The target was a stress responsive alpha-beta barrel domain protein from Sebaldella, possibly a single domain of the full protein. Its site combined a helical surface bearing acidic side chains with a hydrophobic pocket between helices and strands.

Target sequence: MIVHIVFFKLKNYPVGIKELKENIAALKDKIKEIREFQVGEDFSREDRSYDLALYSAFDTKEDLESYAINKDHLEVINNYVKVYCDHTKVVDFEK

Starting nanobody (VHH) sequence: EVQLVESGGGLVQPGGSLRLSCVGSGRTIRTNAMGWYRQAPGQEPEFLARIFTSGNTDYADSVKGRFTISRDLAKSTVYLQMDYLKPEDTAVYYCNAIQRDWFGPAWGQGTQVTVSS

Computed backbone of the complex, before any changes:
Amino acid sequence: MIVHIVFFKLKNYPVGIKELKENIAALKDKIKEIREFQVGEDFSREDRSYDLALYSAFDTKEDLESYAINKDHLEVINNYVKVYCDHTKVVDFEK
Amino acid sequence: EVQLVESGGGLVQPGGSLRLSCVGSGRTIRTNAMGWYRQAPGQEPEFLARIFTSGNTDYADSVKGRFTISRDLAKSTVYLQMDYLKPEDTAVYYCNAIQRDWFGPAWGQGTQVTVSS
């Protein structure tokens, strides 16, 4: 099982965070490779905090790679992530 | 920063062969699935071939049997071998790196392939 964790930092918190959360979360029902998918907004709001986190899981590394190029995934990137986010950080690991 | 540079395009006769190269910066070829696409004027980009980080490959039906994707990790290069070329294969050919950072694929600038008698 491959775990893919992403932290999102917004350009101008909280602008766009609702749209980001909703549209990222909606991918769970659109992309067959997804086994686990949770999106959460940071509540601590400390200087070190990111703004939104994604926890996702896939059966294989190839499933994660296929997910990354899925058209629905790319639409969320182009219409929401690139519009509202400054950068991301990613950790991928095997459980 | 991911940088991808395609080369190997040119003019070729129908039935001919051509090998395209895509050189990637740093560990790009090793750590990402890589793809080849082509785009004719006024058209959407067309997927051709993909090589996963495992080395497994995937092809569009339109080029299966004629095109072969491969890589040389030591040279940081992905290849597209194109055989039995037809005039309809005329396009700009792009490689991309399929990144998982939620900012989308990284693309090269493309290389022109022209197939004409």
């Amino acid at each position: 099982m491959i775990v893919h964790i992403v932290f999102f930092k917004l350009k101008n918190y909280p602008v766009g965070i609702k749209e980001l959360k909703e549209n990222i979360a909606a991918l769970k029902d659109k992309i067959k490779e997804i086994r686990e998918f949770q999106v959460g907004e940071d509540f601590s709001r400390e200087d070190r905090s990111y703004d939104l986190a994604l926890y996702s899981a896939f059966d294989t590394k190839e499933d994660l790679e296929s997910y990354a190029i899925n058209k629905d995934h790319l639409e969320v990137i182009n219409n929401y992530v690139k519009v509202y986010c400054d950068h991301t950080k990613v950790v991928d690991f095997e459980k | 920063e991911v940088q991808l540079v395609e080369s190997g395009g040119g003019l070729v006769q129908p039935g001919g062969s051509l090998r395209l190269s895509c050189v990637g910066s740093g560990r790009t070829i090793r750590t990402n699935a890589m793809g080849w696409y082509r785009q004719a004027p006024g058209q959407e980009p067309e997927f051709l071939a993909r090589i996963f980080t495992s080395g497994n490959t995937d092809y569009a039906d339109s080029v299966k049997g004629r095109f072969t994707i491969s890589r040389d990790l030591a040279k940081s290069t992905v290849y597209l071998q194109m055989d039995y070329l037809k005039p309809e294969d005329t396009a700009v050919y792009y490689c991309n790196a399929i990144q998982r950072d939620w900012f989308g694929p990284a693309w090269g600038q493309g290389t022109q392939v022209t197939v004409s008698s």

Residues are numbered sequentially along each chain, without an antibody numbering scheme. The structures were predicted, and every binding outcome was computed from their interfaces rather than measured.

Initially, the binder's CDR2 loop lay against target Glu62, Glu65 and Ile69, while CDR3 reached into the pocket. Each variant was made by substitution in the best binder so far, called the parent, and compared with it.

## Variant 1: Phe103Tyr

Predicted affinity decreased with Phe103Tyr in CDR3. The parent's phenylalanine lay against target Val81, Lys82, Cys85, His87 and Thr88, with a backbone hydrogen bond to Lys82. The added hydroxyl may have been hard to accommodate there, but the variant could not be placed reliably, and it was discarded.

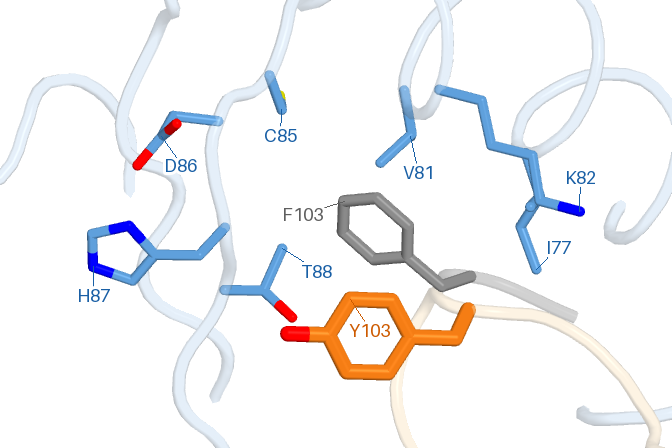
Phe103Tyr is shown with the old side chain in gray, the new one in orange and target residues, including Val81, Lys82 and Thr88, in blue. In every panel, a dashed line is a polar contact in that particular model; the description keeps to bonds found in a majority of the models.

## Variant 2: Phe52Ile and Ser54Lys

Together, Phe52Ile and Ser54Lys in CDR2 were expected to reduce affinity greatly. The parent's ring rested on target Glu62 and Glu65, and its serine hydrogen-bonded to Glu62. Although lysine might seem suited to this acidic surface, no dependable binding mode emerged, and neither substitution could be blamed alone.

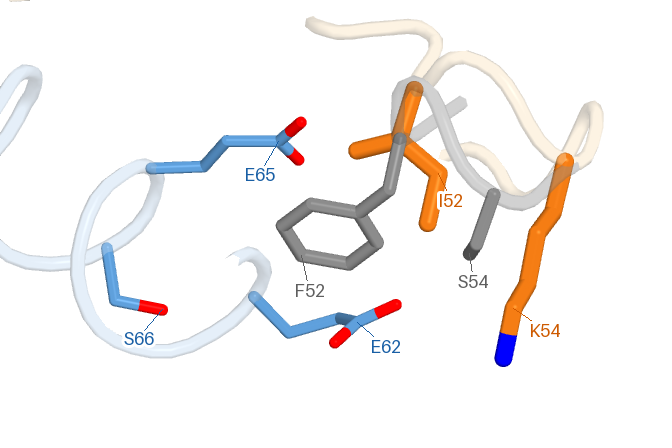
Phe52Ile and Ser54Lys appear beside target Glu62, Glu65 and Ser66.

## Variant 3: Trp102Tyr

Trp102Tyr in CDR3 caused a large decrease in predicted affinity. Tryptophan had occupied the pocket formed by target Val6, Phe8, Ile24, Leu27, Leu54, His73, Val76 and Val81. The smaller, more polar tyrosine probably filled it less well, although the variant's modelled position was too uncertain to confirm this.

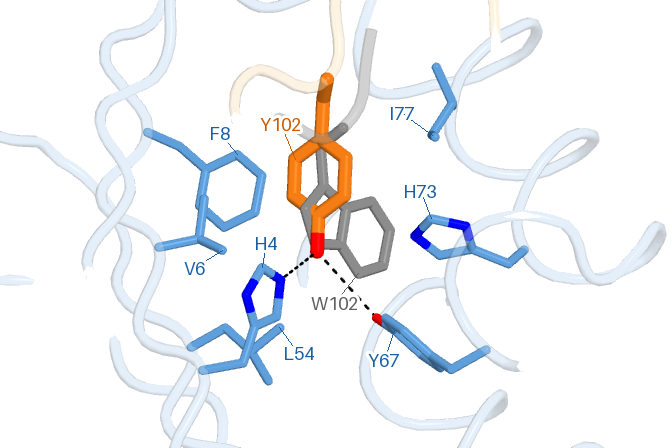
Trp102Tyr is drawn among target Val6, Phe8, Leu54 and His73.

## Variant 4: Thr53Ser and Phe103Met

Predicted affinity increased when Thr53Ser in CDR2 was combined with Phe103Met in CDR3, and this variant became the parent. Serine kept both hydrogen bonds to target Glu65 but gave up threonine's packing against it. Methionine retained only target Thr88 among the ring's partners, and binder Asn56 lost its packing against target Glu62. These reduced contacts did not explain the gain, which belonged to the pair.

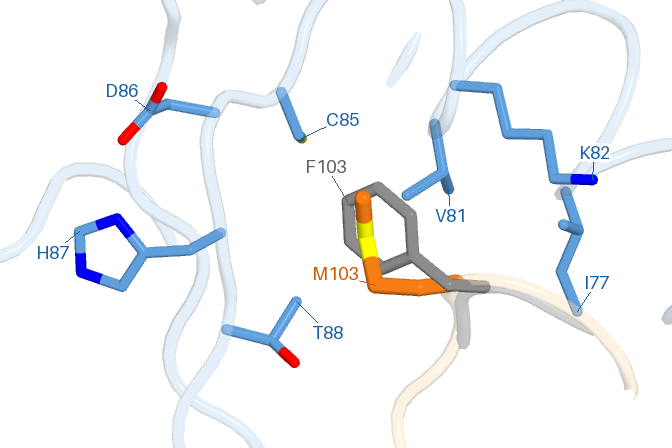
Phe103Met is shown near target Val81, Lys82, His87 and Thr88.

## Variant 5: Ser54Asn and Pro105Leu

Ser54Asn in CDR2 and Pro105Leu in CDR3 left predicted affinity essentially unchanged. In this parent, the serine only grazed target Glu62, and the proline scarcely reached target Leu74. Asparagine formed a hydrogen bond to the former and leucine nestled against the latter, but the added contacts brought no net benefit, so the parent was kept.

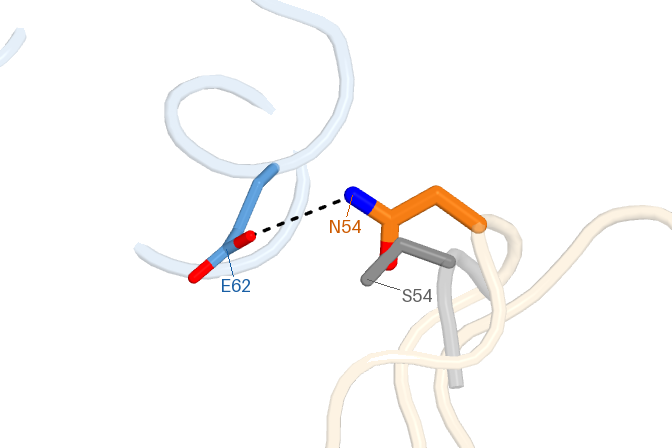
Ser54Asn appears next to target Glu62.

## Variant 6: Pro105Val

Pro105Val was expected to reduce affinity sharply. Like leucine before it, valine made a hydrophobic contact with target Leu74, so the contacts did not account for the decrease. Because replacing proline had been tolerated in the preceding pair, valine's branching close to the backbone may have been the difficulty.

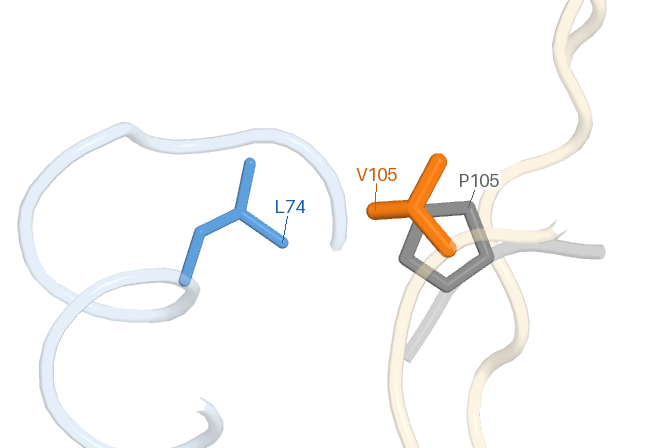
Pro105Val is drawn with target Leu74.

## Variant 7: Ser53Thr and Asp101Asn

Little change in predicted affinity followed the reversion Ser53Thr together with Asp101Asn in CDR3. Threonine regained its packing against target Glu65 and kept both hydrogen bonds. Asparagine removed a negative charge while preserving the backbone hydrogen bond to target Thr88. The interface was much as before, and the parent stood.

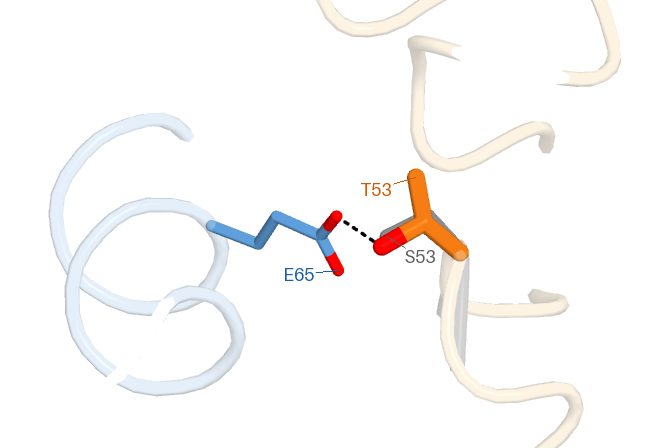
Ser53Thr is shown beside target Glu65.

## Variant 8: Gln99Leu and Asp101Asn

The CDR3 pair Gln99Leu and Asp101Asn was expected to enhance affinity, and both were carried forward. Glutamine had only brushed target Ala68, leucine found no consistent partner, and asparagine maintained the backbone bond to target Thr88. With no new contact to explain it, the gain may have reflected loop conformation or charge. Neither substitution was tested alone.

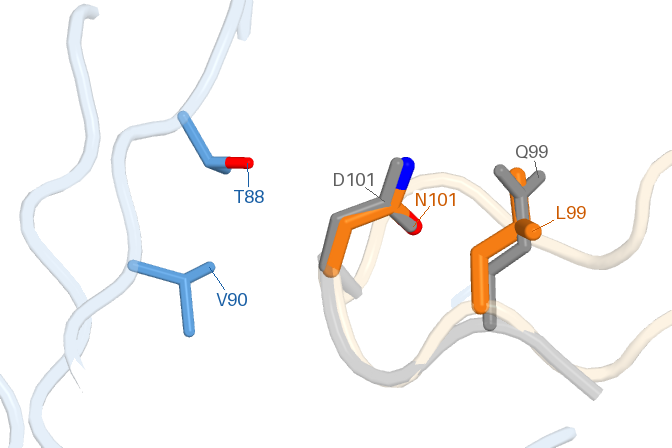
Gln99Leu and Asp101Asn appear with target Thr88 and Val90.

## Variant 9: Asn32Phe

With Asn32Phe in CDR1, predicted affinity decreased. Both side chains made only marginal contact with target Glu65. The substitution thus put a bulky hydrophobic ring near a carboxylate, apparently without any packing to compensate.

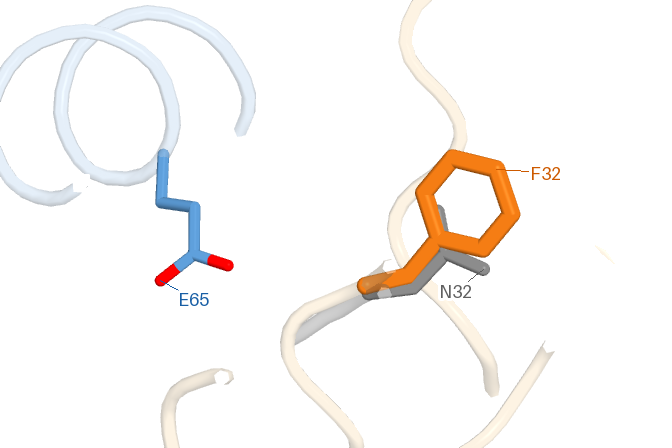
Asn32Phe is drawn near target Glu65.

## Variant 10: Ile98Met and Gly104Arg

Combining Ile98Met and Gly104Arg in CDR3 decreased predicted affinity markedly. Isoleucine had sat against target Ala68 and Ile69, while glycine lightly touched target Ile77 and Lys82. Arginine could have crowded the loop or repelled that lysine, and methionine could have loosened the packing. The variant gave no trustworthy complex in which to examine either idea.

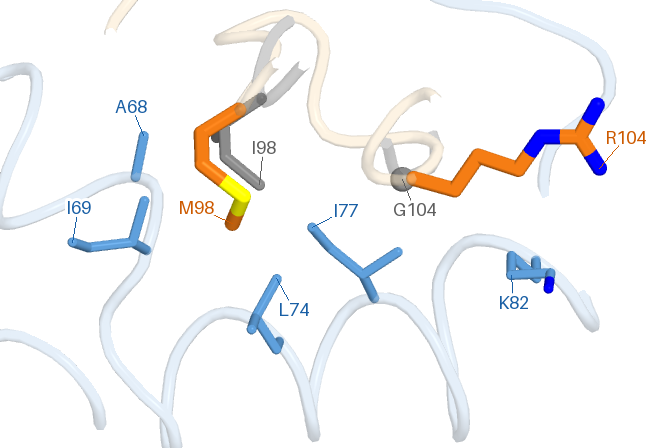
Ile98Met and Gly104Arg are shown with target Ala68, Ile69, Ile77 and Lys82.

## Variant 11: Arg100Thr

Arg100Thr in CDR3 increased predicted affinity and gave the next parent. Arginine's salt bridge to target Asp92 and its contact with Ala68 disappeared, but threonine stayed against target Leu64 and gained a backbone hydrogen bond to target His4.

The effects extended to the other loops. Binder Thr31 formed a backbone hydrogen bond to target Lys61, and binder Ala33 gained both packing and a backbone bond with target Glu65, while binder Phe52 lost its packing against target Ile69. The shorter side chain plausibly let CDR1 settle closer, outweighing the lost salt bridge.

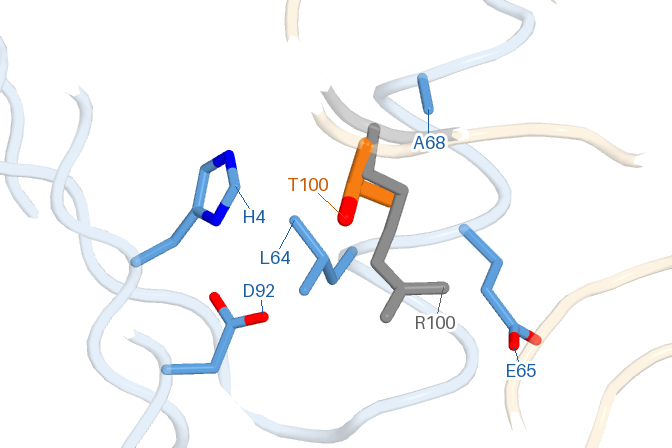
Arg100Thr appears among target His4, Leu64, Ala68 and Asp92.

## Variant 12: Asn101Ser

A steep decrease in predicted affinity accompanied Asn101Ser. The backbone hydrogen bond to target Thr88 survived, but the adjacent binder Trp102 no longer lay against target Ile77. Serine may therefore have altered how CDR3 presented tryptophan to the pocket.

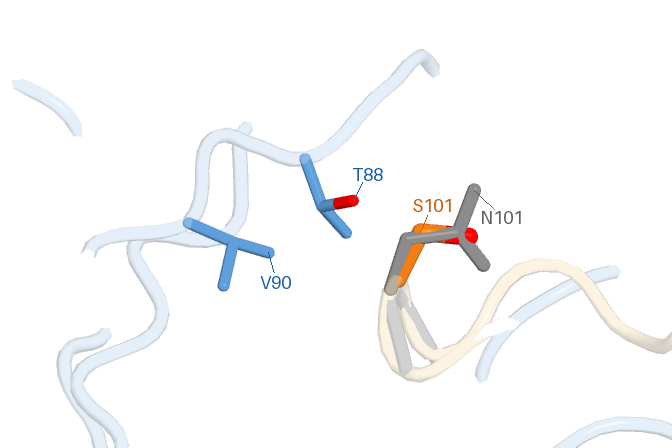
Asn101Ser is drawn beside target Thr88 and Val90.

## Variant 13: Arg50Trp and Phe52Lys

Arg50Trp with Phe52Lys in CDR2 was expected to reduce affinity substantially. Tryptophan preserved arginine's contact with target Ile69. Lysine remained against target Glu62, adding a salt bridge to it and a hydrogen bond to target Ser66. However, target Glu65 lost both the phenylalanine's packing and its backbone bond with binder Ala33. The new polar contacts apparently could not offset the costs of the pair.

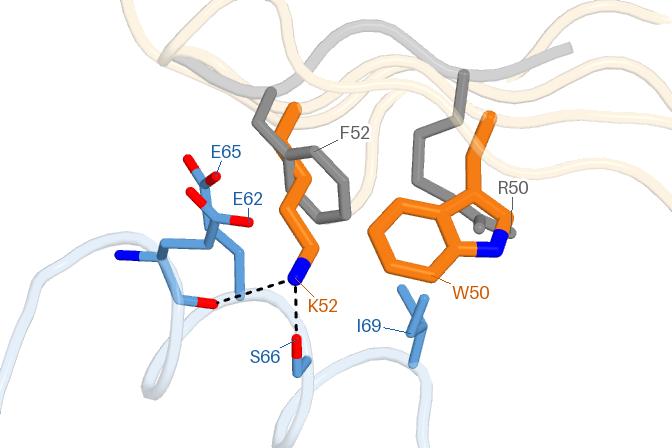
Arg50Trp and Phe52Lys are shown with target Glu62, Glu65, Ser66 and Ile69.

## Variant 14: Asn56Val

Predicted affinity decreased with Asn56Val in CDR2. Asparagine had rested against target Glu62 and hydrogen-bonded to it, whereas valine, which has no side-chain donor, hardly reached it. The backbone bond between binder Ala33 and target Glu65 was also lost, and both losses probably contributed.

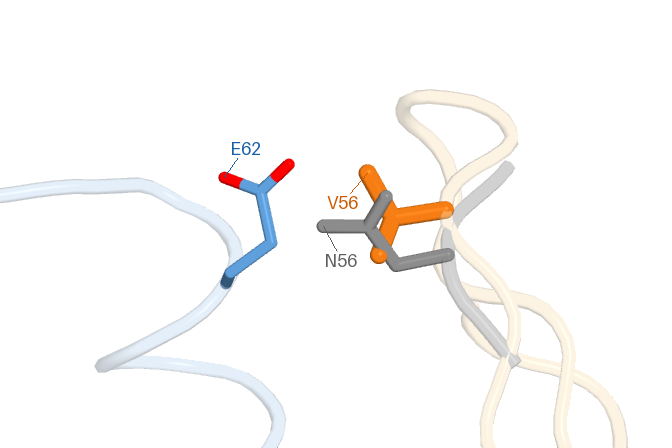
Asn56Val appears beside target Glu62.

## Variant 15: Asn32Asp

Asn32Asp in CDR1 was expected to reduce affinity. Contact with target Glu65 remained slight, and binder Ala33 lost its backbone bond to that residue. Charge repulsion was a possible cause, although the earlier decrease with phenylalanine suggested a broader preference for a neutral polar side chain here.

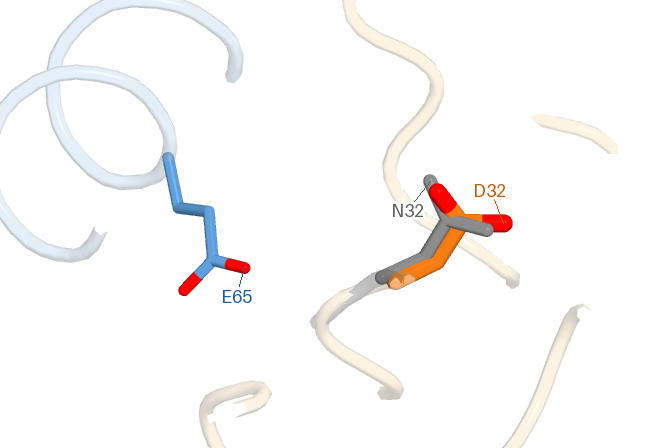
Asn32Asp is drawn next to target Glu65.

## Variant 16: Ser53Val and Ile98Pro

Ser53Val in CDR2 and Ile98Pro in CDR3 together produced a large decrease in predicted affinity. Valine kept neither of serine's hydrogen bonds to target Glu65. Proline only skimmed target Ala68, where isoleucine had engaged both Ala68 and Ile69. Hydrogen bonds from binder Thr31, Ala33 and Ser54 to target Lys61, Glu65 and Glu62, respectively, also vanished, suggesting a poorer fit along the helix.

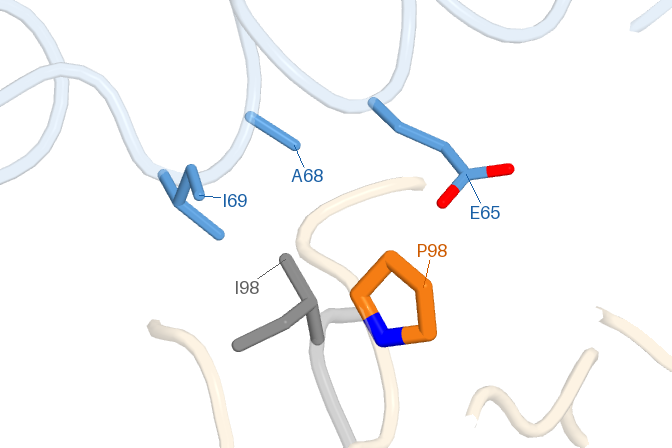
Ile98Pro is shown near target Glu65, Ala68 and Ile69.

## Variant 17: Ala33Asp and Ser53Ala

Ala33Asp in CDR1 with Ser53Ala in CDR2 was expected to reduce affinity severely. Both parent residues hydrogen-bonded to target Glu65. Introducing a like charge near that glutamate while removing a hydroxyl partner was probably unfavorable, but the variant's placement was unreliable and the two effects could not be separated.

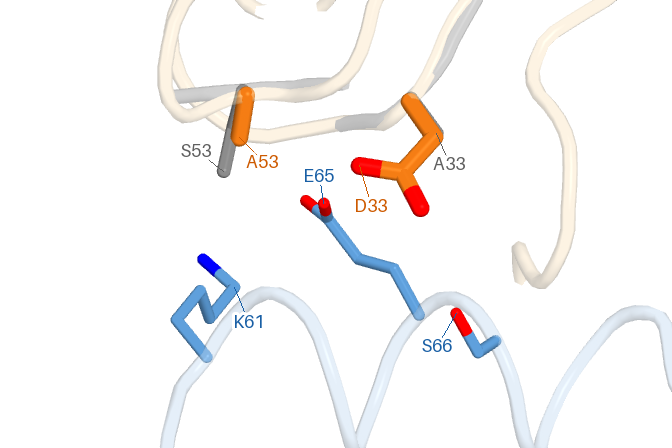
Ala33Asp and Ser53Ala are superimposed on the parent's pose, with target Lys61, Glu65 and Ser66.

## The final design and the target's preferences

Variant 11 was the best design overall. It carried Thr53Ser, Gln99Leu, Arg100Thr, Asp101Asn and Phe103Met, and its predicted affinity was far above that of the starting nanobody.

Final sequence: EVQLVESGGGLVQPGGSLRLSCVGSGRTIRTNAMGWYRQAPGQEPEFLARIFSSGNTDYADSVKGRFTISRDLAKSTVYLQMDYLKPEDTAVYYCNAILTNWMGPAWGQGTQVTVSS

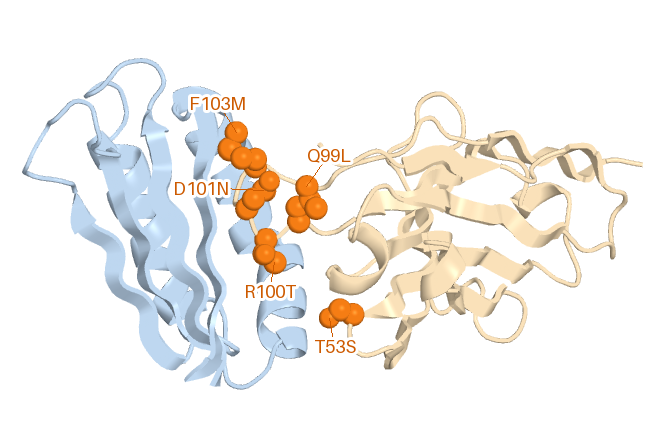
The final complex is shown with the target in pale blue, the binder in pale orange and side chains that differ from the start as orange spheres.

The predictions favored a large aromatic anchor, binder Trp102, in the target's hydrophobic pocket. Around it in CDR3, they favored compact Thr100 near target His4 and Leu64, with neutral Asn101 and flexible Met103 at target Thr88, although the last two, like Leu99, were adopted only in paired substitutions.

Along the target helix, the favored binder met Glu65 with small Ala33 and Ser53, and Glu62 with the hydrogen-bonding Ser54 and Asn56. Its aromatic Phe52 covered both glutamates, its Thr31 made a backbone bond to target Lys61, and its Arg50 and Ile98 supplied packing against target Ile69.

The predictions disfavored tyrosine at binder positions 102 or 103, serine at 101, valine at 56 or 105, and phenylalanine or aspartate at 32. They also disfavored the pairs that replaced binder Phe52 or Ile98 or removed the hydroxyl at 53. Overall, they favored keeping the pocket filled and the hydrogen bonds around target Glu65 intact over simply adding contacts or salt bridges.